Substitutions in a nanobody modelled against an archaeal Mth938-like protein

The target was an archaeal Mth938-like domain-containing protein with the sequence: MEVEHYSFGRIRIGGRDYTSDVIVGPDFLKPNWWRKEGHRVFLEDIEEVFDLRPEVVVFGTGASGRVVVDDAVIEKLRNLGAEVIVERTDEAVKRYNKLLKAGRRVVLAAHLTC

The starting nanobody, numbered sequentially rather than by an antibody scheme, was: QWQLVESGGGLVQAGGSLRLSCTASGFTFSDADAGWYRQTAGNEREWVAFIDTYGDTYYADSVKGRFTISRDNAKNTVYLQMNSLKPEDTAVYYCAAARDYPYSLSPEHFEYWGQGTPVTVSS

Nothing was measured at the bench; all structures and effects on binding were computed.

The first mutant, with the starting design as parent, carried F50N in CDR2, where Phe50 had rested against target Phe8 and Cys114. Bearing this swap, the binder was predicted to bind less strongly. It could not be placed reliably on the target, and a small polar amide was probably a poor partner for these nonpolar side chains.

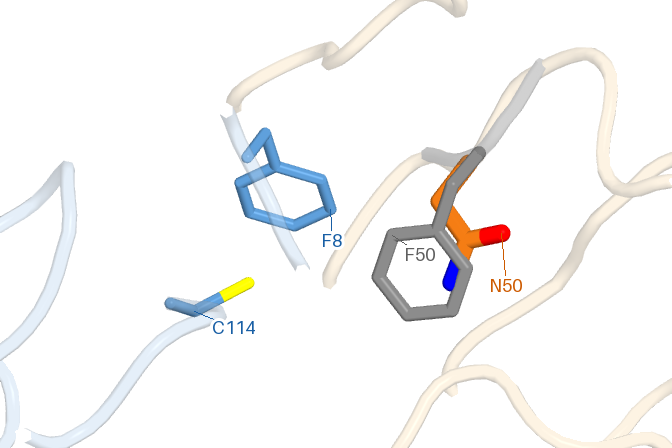
F50N beside target Phe8 and Cys114, with the old side chain in gray, the new one in orange and target residues in blue. Throughout, dashed lines are the polar contacts of just the one model drawn; a bond that most other predictions lack is treated as absent in the text.

Y101A removed a CDR3 ring that had lain against target His39. The computed verdict was essentially unchanged binding, and the parent was kept. Ala101 still touched His39, and binder Tyr103 gained a main-chain hydrogen bond with target Asp21, suggesting that the ring at 101 was dispensable.

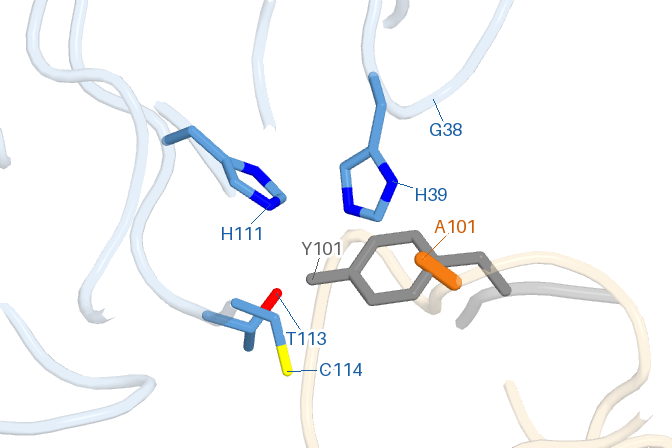
Y101A near target Gly38, His39 and His111.

Y54N and Y58R were made together in CDR2. Tyr54 had leaned on target Arg66, while Tyr58 had covered target Phe8, Ala63 and Cys114 and hydrogen-bonded to Ser64. The modelled complex was likely far looser than the parent's. No dependable binding geometry emerged; losing aromatic packing was a plausible cause, but the two swaps could not be separated.

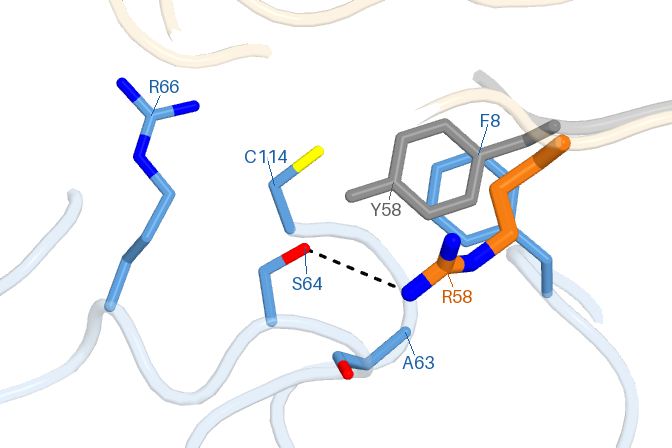
Y58R among target Phe8, Ala63, Ser64 and Cys114.

The next mutant combined D56K in CDR2 with L105N in CDR3. Asp56 had formed a salt bridge with target Arg66 and a hydrogen bond to Ser64, and Leu105 had nestled against target Phe8, Gly9 and Thr113. The predicted effect on target engagement was a large reduction, and the binder's placement became uncertain. Charge repulsion near Arg66, loss of hydrophobic contact near Phe8, or both could have been responsible.

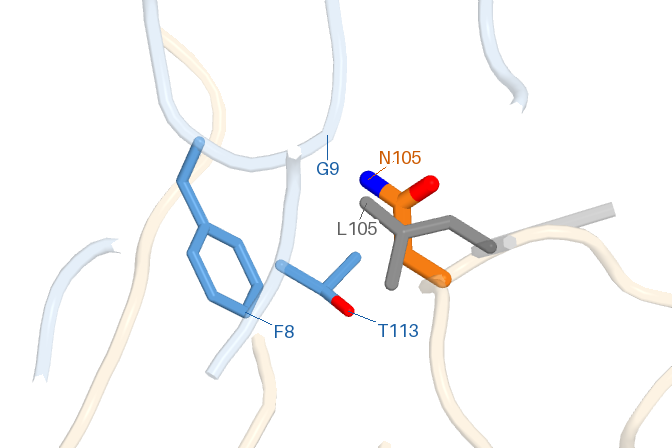
L105N, overlaid on the parent's pose, with target Phe8, Gly9 and Thr113.

Y103W and H109L both altered CDR3. Tyr103 had contacted target Trp34, Arg35 and Gly38 and hydrogen-bonded to the Arg35 backbone, whereas His109 had only grazed Trp34. In the model the pair was a probable wash, and it was not retained. Trp103 met target Asp21, Trp34 and Gly38 without the hydrogen bond, and Leu109 made no lasting contact. New packing may have offset what was lost.

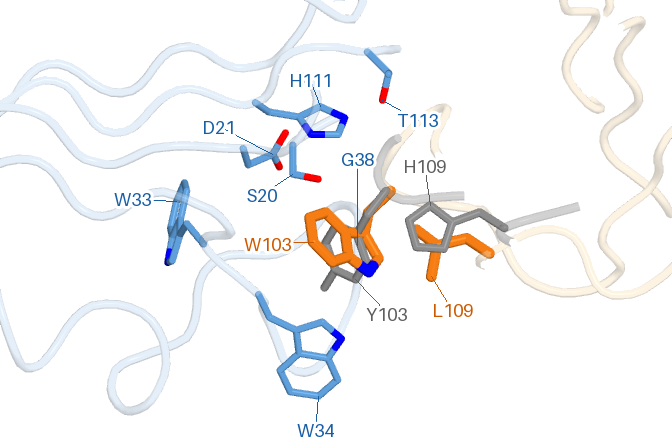
Y103W and H109L near target Asp21, Trp34 and Gly38.

Y58S kept a hydroxyl but removed the ring that had spanned target Phe8, Ala63 and Cys114 and positioned a hydrogen bond to Ser64. With this swap, the binder was expected to hold the target less strongly. The model settled on no clear arrangement, and serine was presumably too short to replace either the packing or the reach of tyrosine.

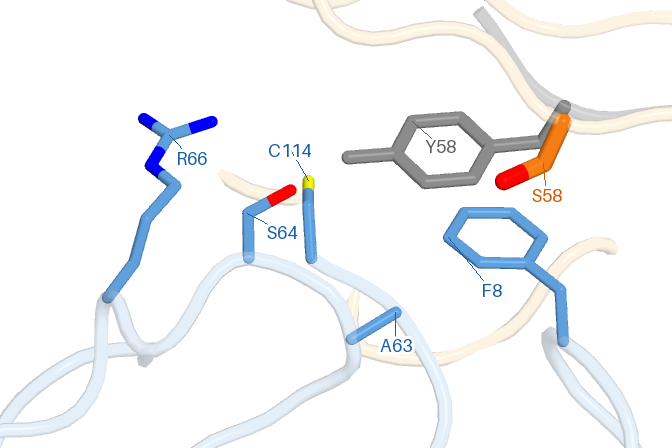
Y58S with target Phe8, Ala63, Ser64 and Cys114.

D52K reversed the charge of a CDR2 aspartate that had formed a salt bridge with target Arg66 and touched Cys114. The predicted verdict was greatly reduced binding. No trustworthy pose was obtained, but replacing an attraction to Arg66 with a like charge was the likely cause.

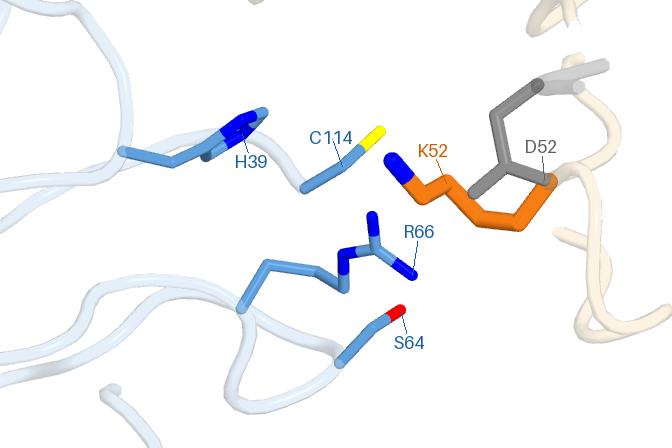
D52K near target Ser64, Arg66 and Cys114.

Y103R replaced the tyrosine that had lain along target Trp34, Arg35 and Gly38 and bonded to the Arg35 backbone. The complex was predicted to be tighter, and this mutant became the parent. Arg103 kept the Trp34 contact and the backbone hydrogen bond. A guanidinium group can pair favorably with an indole ring, although the contacts alone did not explain the gain.

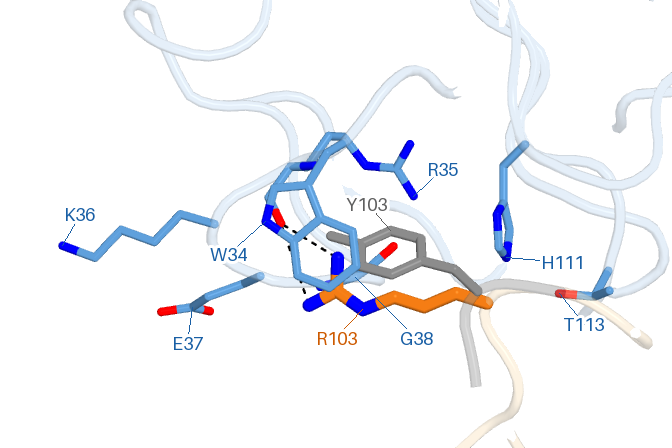
Y103R beside target Trp34, Arg35, Glu37 and Gly38.

R103H and L105R were then combined. Arg103 had engaged target Trp34 and the Arg35 backbone, and Leu105 had sat against target Phe8, Gly9 and Thr113. Computed target engagement was reduced relative to the parent. His103 kept those partners and added target Asp21 and Gly38, while Arg105 touched Gly9 and bonded to the target backbone at Phe8 and Thr19. These polar contacts may not have repaid the lost leucine packing, though removing Arg103 could also have mattered.

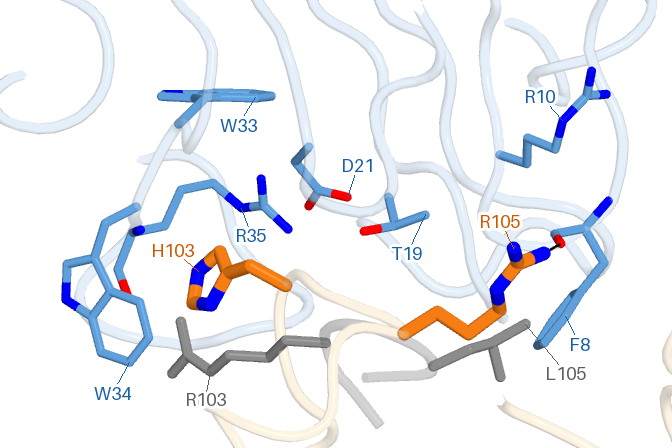
R103H and L105R with target Phe8, Thr19, Asp21, Trp34 and Arg35.

Y101N exchanged a ring that in this parent had touched target Gly38 and His39. The model indicated a probable impairment. Asn101 nevertheless kept both contacts and added hydrogen bonds to target His39, His111 and the Gly38 backbone. The contacts did not account for the loss; stripping water from the amide may have cost more than the bonds returned.

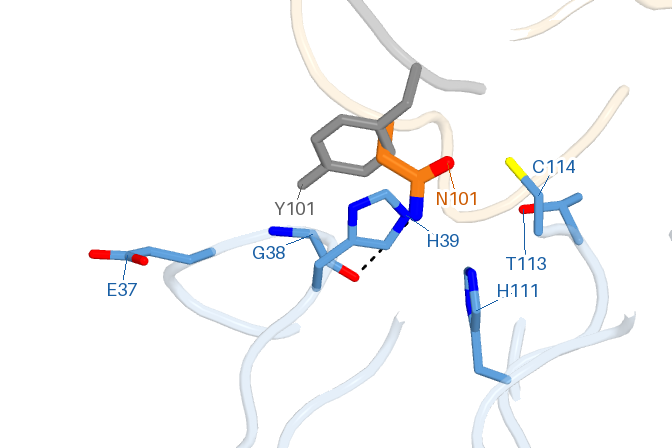
Y101N near target Gly38, His39 and His111.

S106D changed a CDR3 serine that had only brushed target Thr19. Bearing this swap, the binder was predicted to bind more strongly, and it became the parent. Asp106 hydrogen-bonded to Thr19, while binder Tyr101 lost contact with target Gly38. The carboxylate probably turned a marginal contact into a useful one.

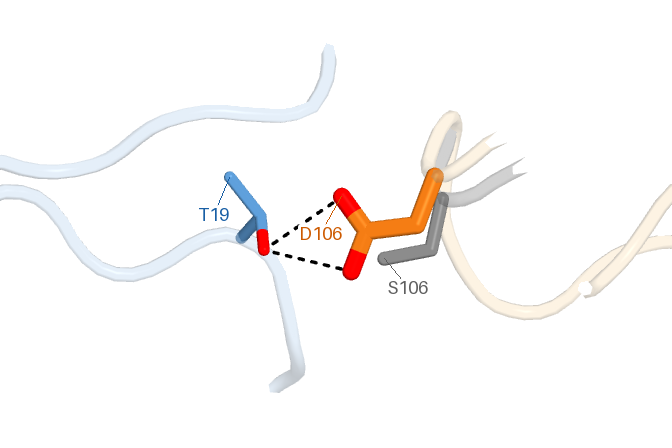
S106D beside target Thr19.

F50L and P102A were introduced together. Phe50 had contacted target Phe8 and Cys114, and Pro102 in CDR3 had scarcely reached target Thr113. The computed verdict was improved binding, and both swaps were carried forward. Leu50 retained only Phe8, and the Ala102 backbone hydrogen-bonded to Thr113. Binder Ser104 gained a bond to the target backbone at Thr19, and binder Tyr101 traded bonds to target His39 and His111 for one to the Gly38 backbone. Replacing proline freed a backbone NH and may have let the loop settle, but neither swap was tested alone.

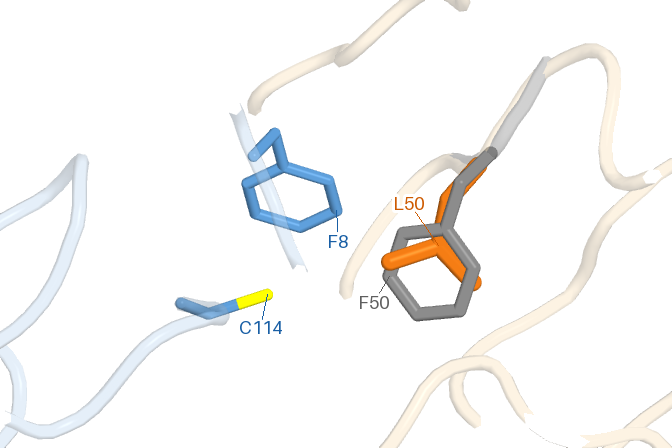
F50L with target Phe8 and Cys114.

A102Y enlarged the residue whose backbone had bonded to target Thr113. The modelled complex was likely much looser than with the parent. Tyr102 kept that bond and pressed against target Gly38 and His39, while binder Tyr101 lost its His39 contact. The added ring appeared to crowd out its neighbor.

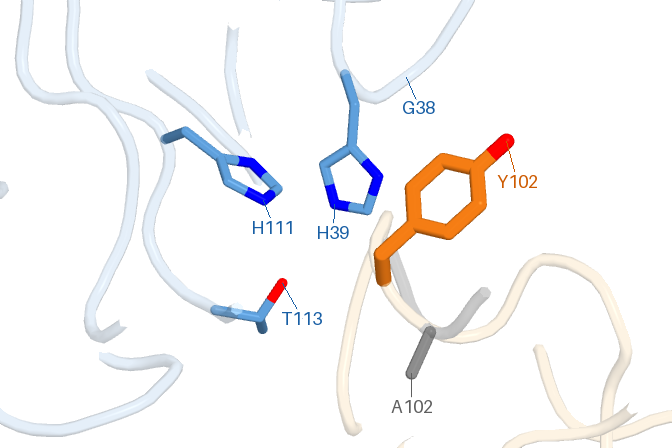
A102Y among target Gly38, His39, His111 and Thr113.

D106E lengthened the side chain that had hydrogen-bonded to target Thr19. Predicted engagement was comparable to that of the parent, which was kept. Glu106 preserved the bond and also lay against Thr19, suggesting that the carboxylate mattered more than its exact reach.

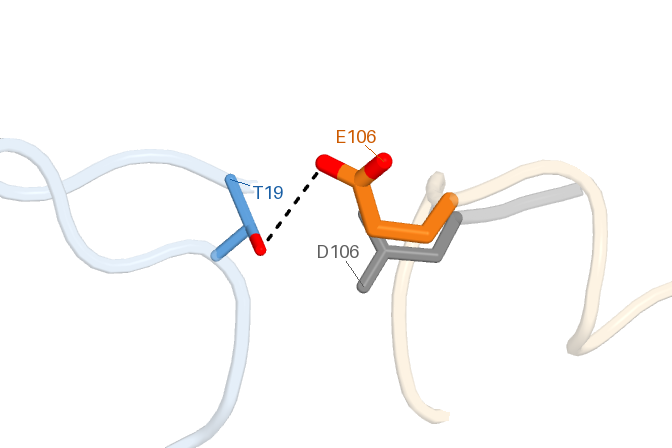
D106E beside target Thr19.

Y58R was next made alone, replacing the tyrosine that had covered target Phe8, Ala63 and Cys114 and bonded to Ser64. The prediction was a probable impairment. Arg58 still met Phe8 and Ala63 and hydrogen-bonded to Ser64 and the Ala63 backbone, but it lost Cys114. Together with the serine mutant, this suggested that the largely nonpolar patch preferred an aromatic ring.

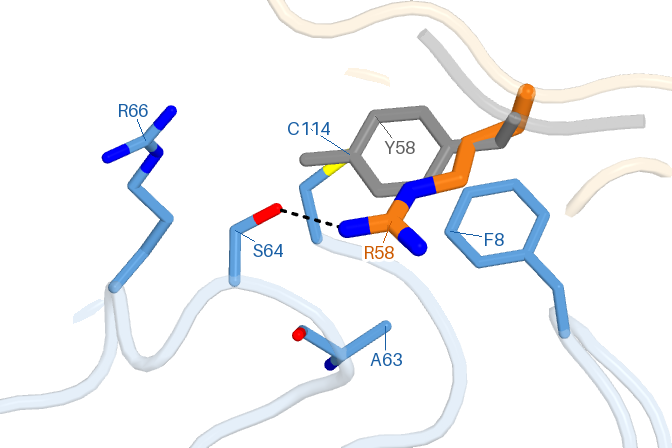
Y58R near target Phe8, Ala63, Ser64 and Cys114.

A32S was paired with Y101Q. Ala32 in CDR1 had made no stable target contact, whereas Tyr101 had touched target Gly38 and His39 and bonded to the Gly38 backbone. With both swaps, the binder was expected to bind more strongly, and it became the parent. Gln101 touched the same residues and hydrogen-bonded to both the backbone and side chain of His39. Ser32 remained unengaged, and binder Asp56 lost its bond to target Ser64. Glutamine may have fitted where the shorter asparagine had not, but an indirect contribution from Ser32 could not be excluded.

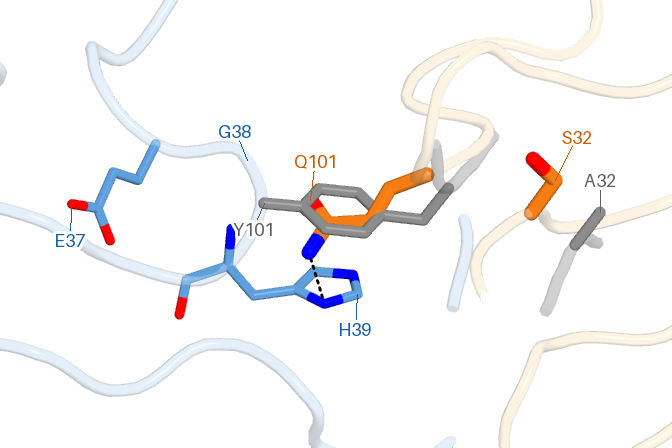
Y101Q and A32S with target Glu37, Gly38 and His39.

D56N and R103P removed two charges. Asp56 had paired with target Arg66, and Arg103 had contacted target Trp34 and Gly38 and bonded to the Arg35 backbone. The modelled verdict was sharply reduced binding. Asn56 bonded to target Ser64 in place of the salt bridge, Pro103 only skimmed target His111 and Thr113, and binder Ala102 and Ser104 lost their hydrogen bonds to the target. Proline may have distorted the loop, although its effect could not be separated from that of the lost salt bridge.

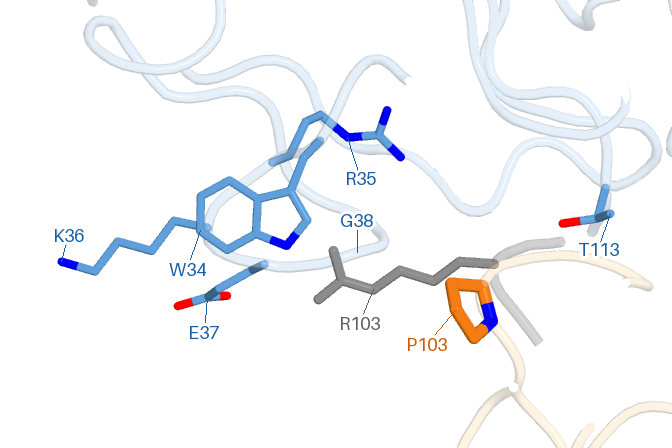
R103P near target Trp34, Arg35, Gly38 and Thr113.

The best design carried A32S, F50L, Y101Q, P102A, Y103R and S106D. It had a confidently modelled interface and was predicted to bind far better than the starting nanobody. Its sequence was: QWQLVESGGGLVQAGGSLRLSCTASGFTFSDSDAGWYRQTAGNEREWVALIDTYGDTYYADSVKGRFTISRDNAKNTVYLQMNSLKPEDTAVYYCAAARDQARSLDPEHFEYWGQGTPVTVSS

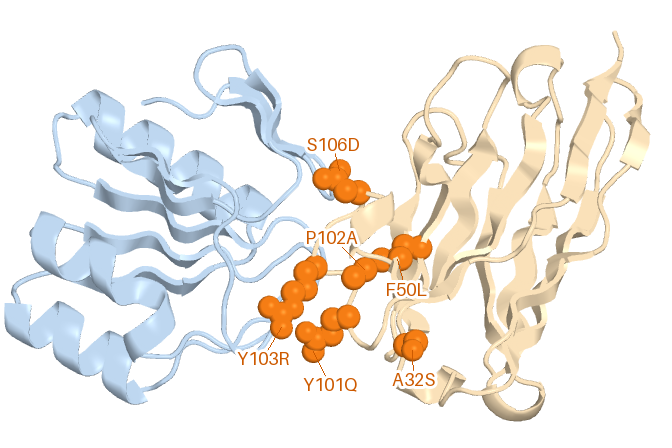
The whole final complex, with the target in pale blue, the binder in pale orange and side chains that differ from the start as orange spheres.

Overall, the predictions favored nonpolar cover for target Phe8, supplied by binder Trp47, Leu50, Tyr58 and Leu105. Position 58 did best with tyrosine, while position 50 accepted leucine as well as phenylalanine. They also favored acidic side chains at binder positions 52 and 56, facing target Arg66, with Tyr54 alongside. The evidence was most direct for positions 50, 52 and 58, since 54, 56 and 105 were changed only in pairs and 47 was never varied.

Along CDR3, the favored binder had glutamine at 101 against target His39, a small residue at 102 with its backbone bonded to target Thr113, arginine at 103 against target Trp34 and the Arg35 backbone, and a carboxylate at 106 for target Thr19. The predictions argued against positive charge facing Arg66, polar replacements around Phe8, bulk at 102 and, less certainly, proline at 103. Extra hydrogen bonds were not enough in themselves, as several mutants gained them and were still predicted to bind less well.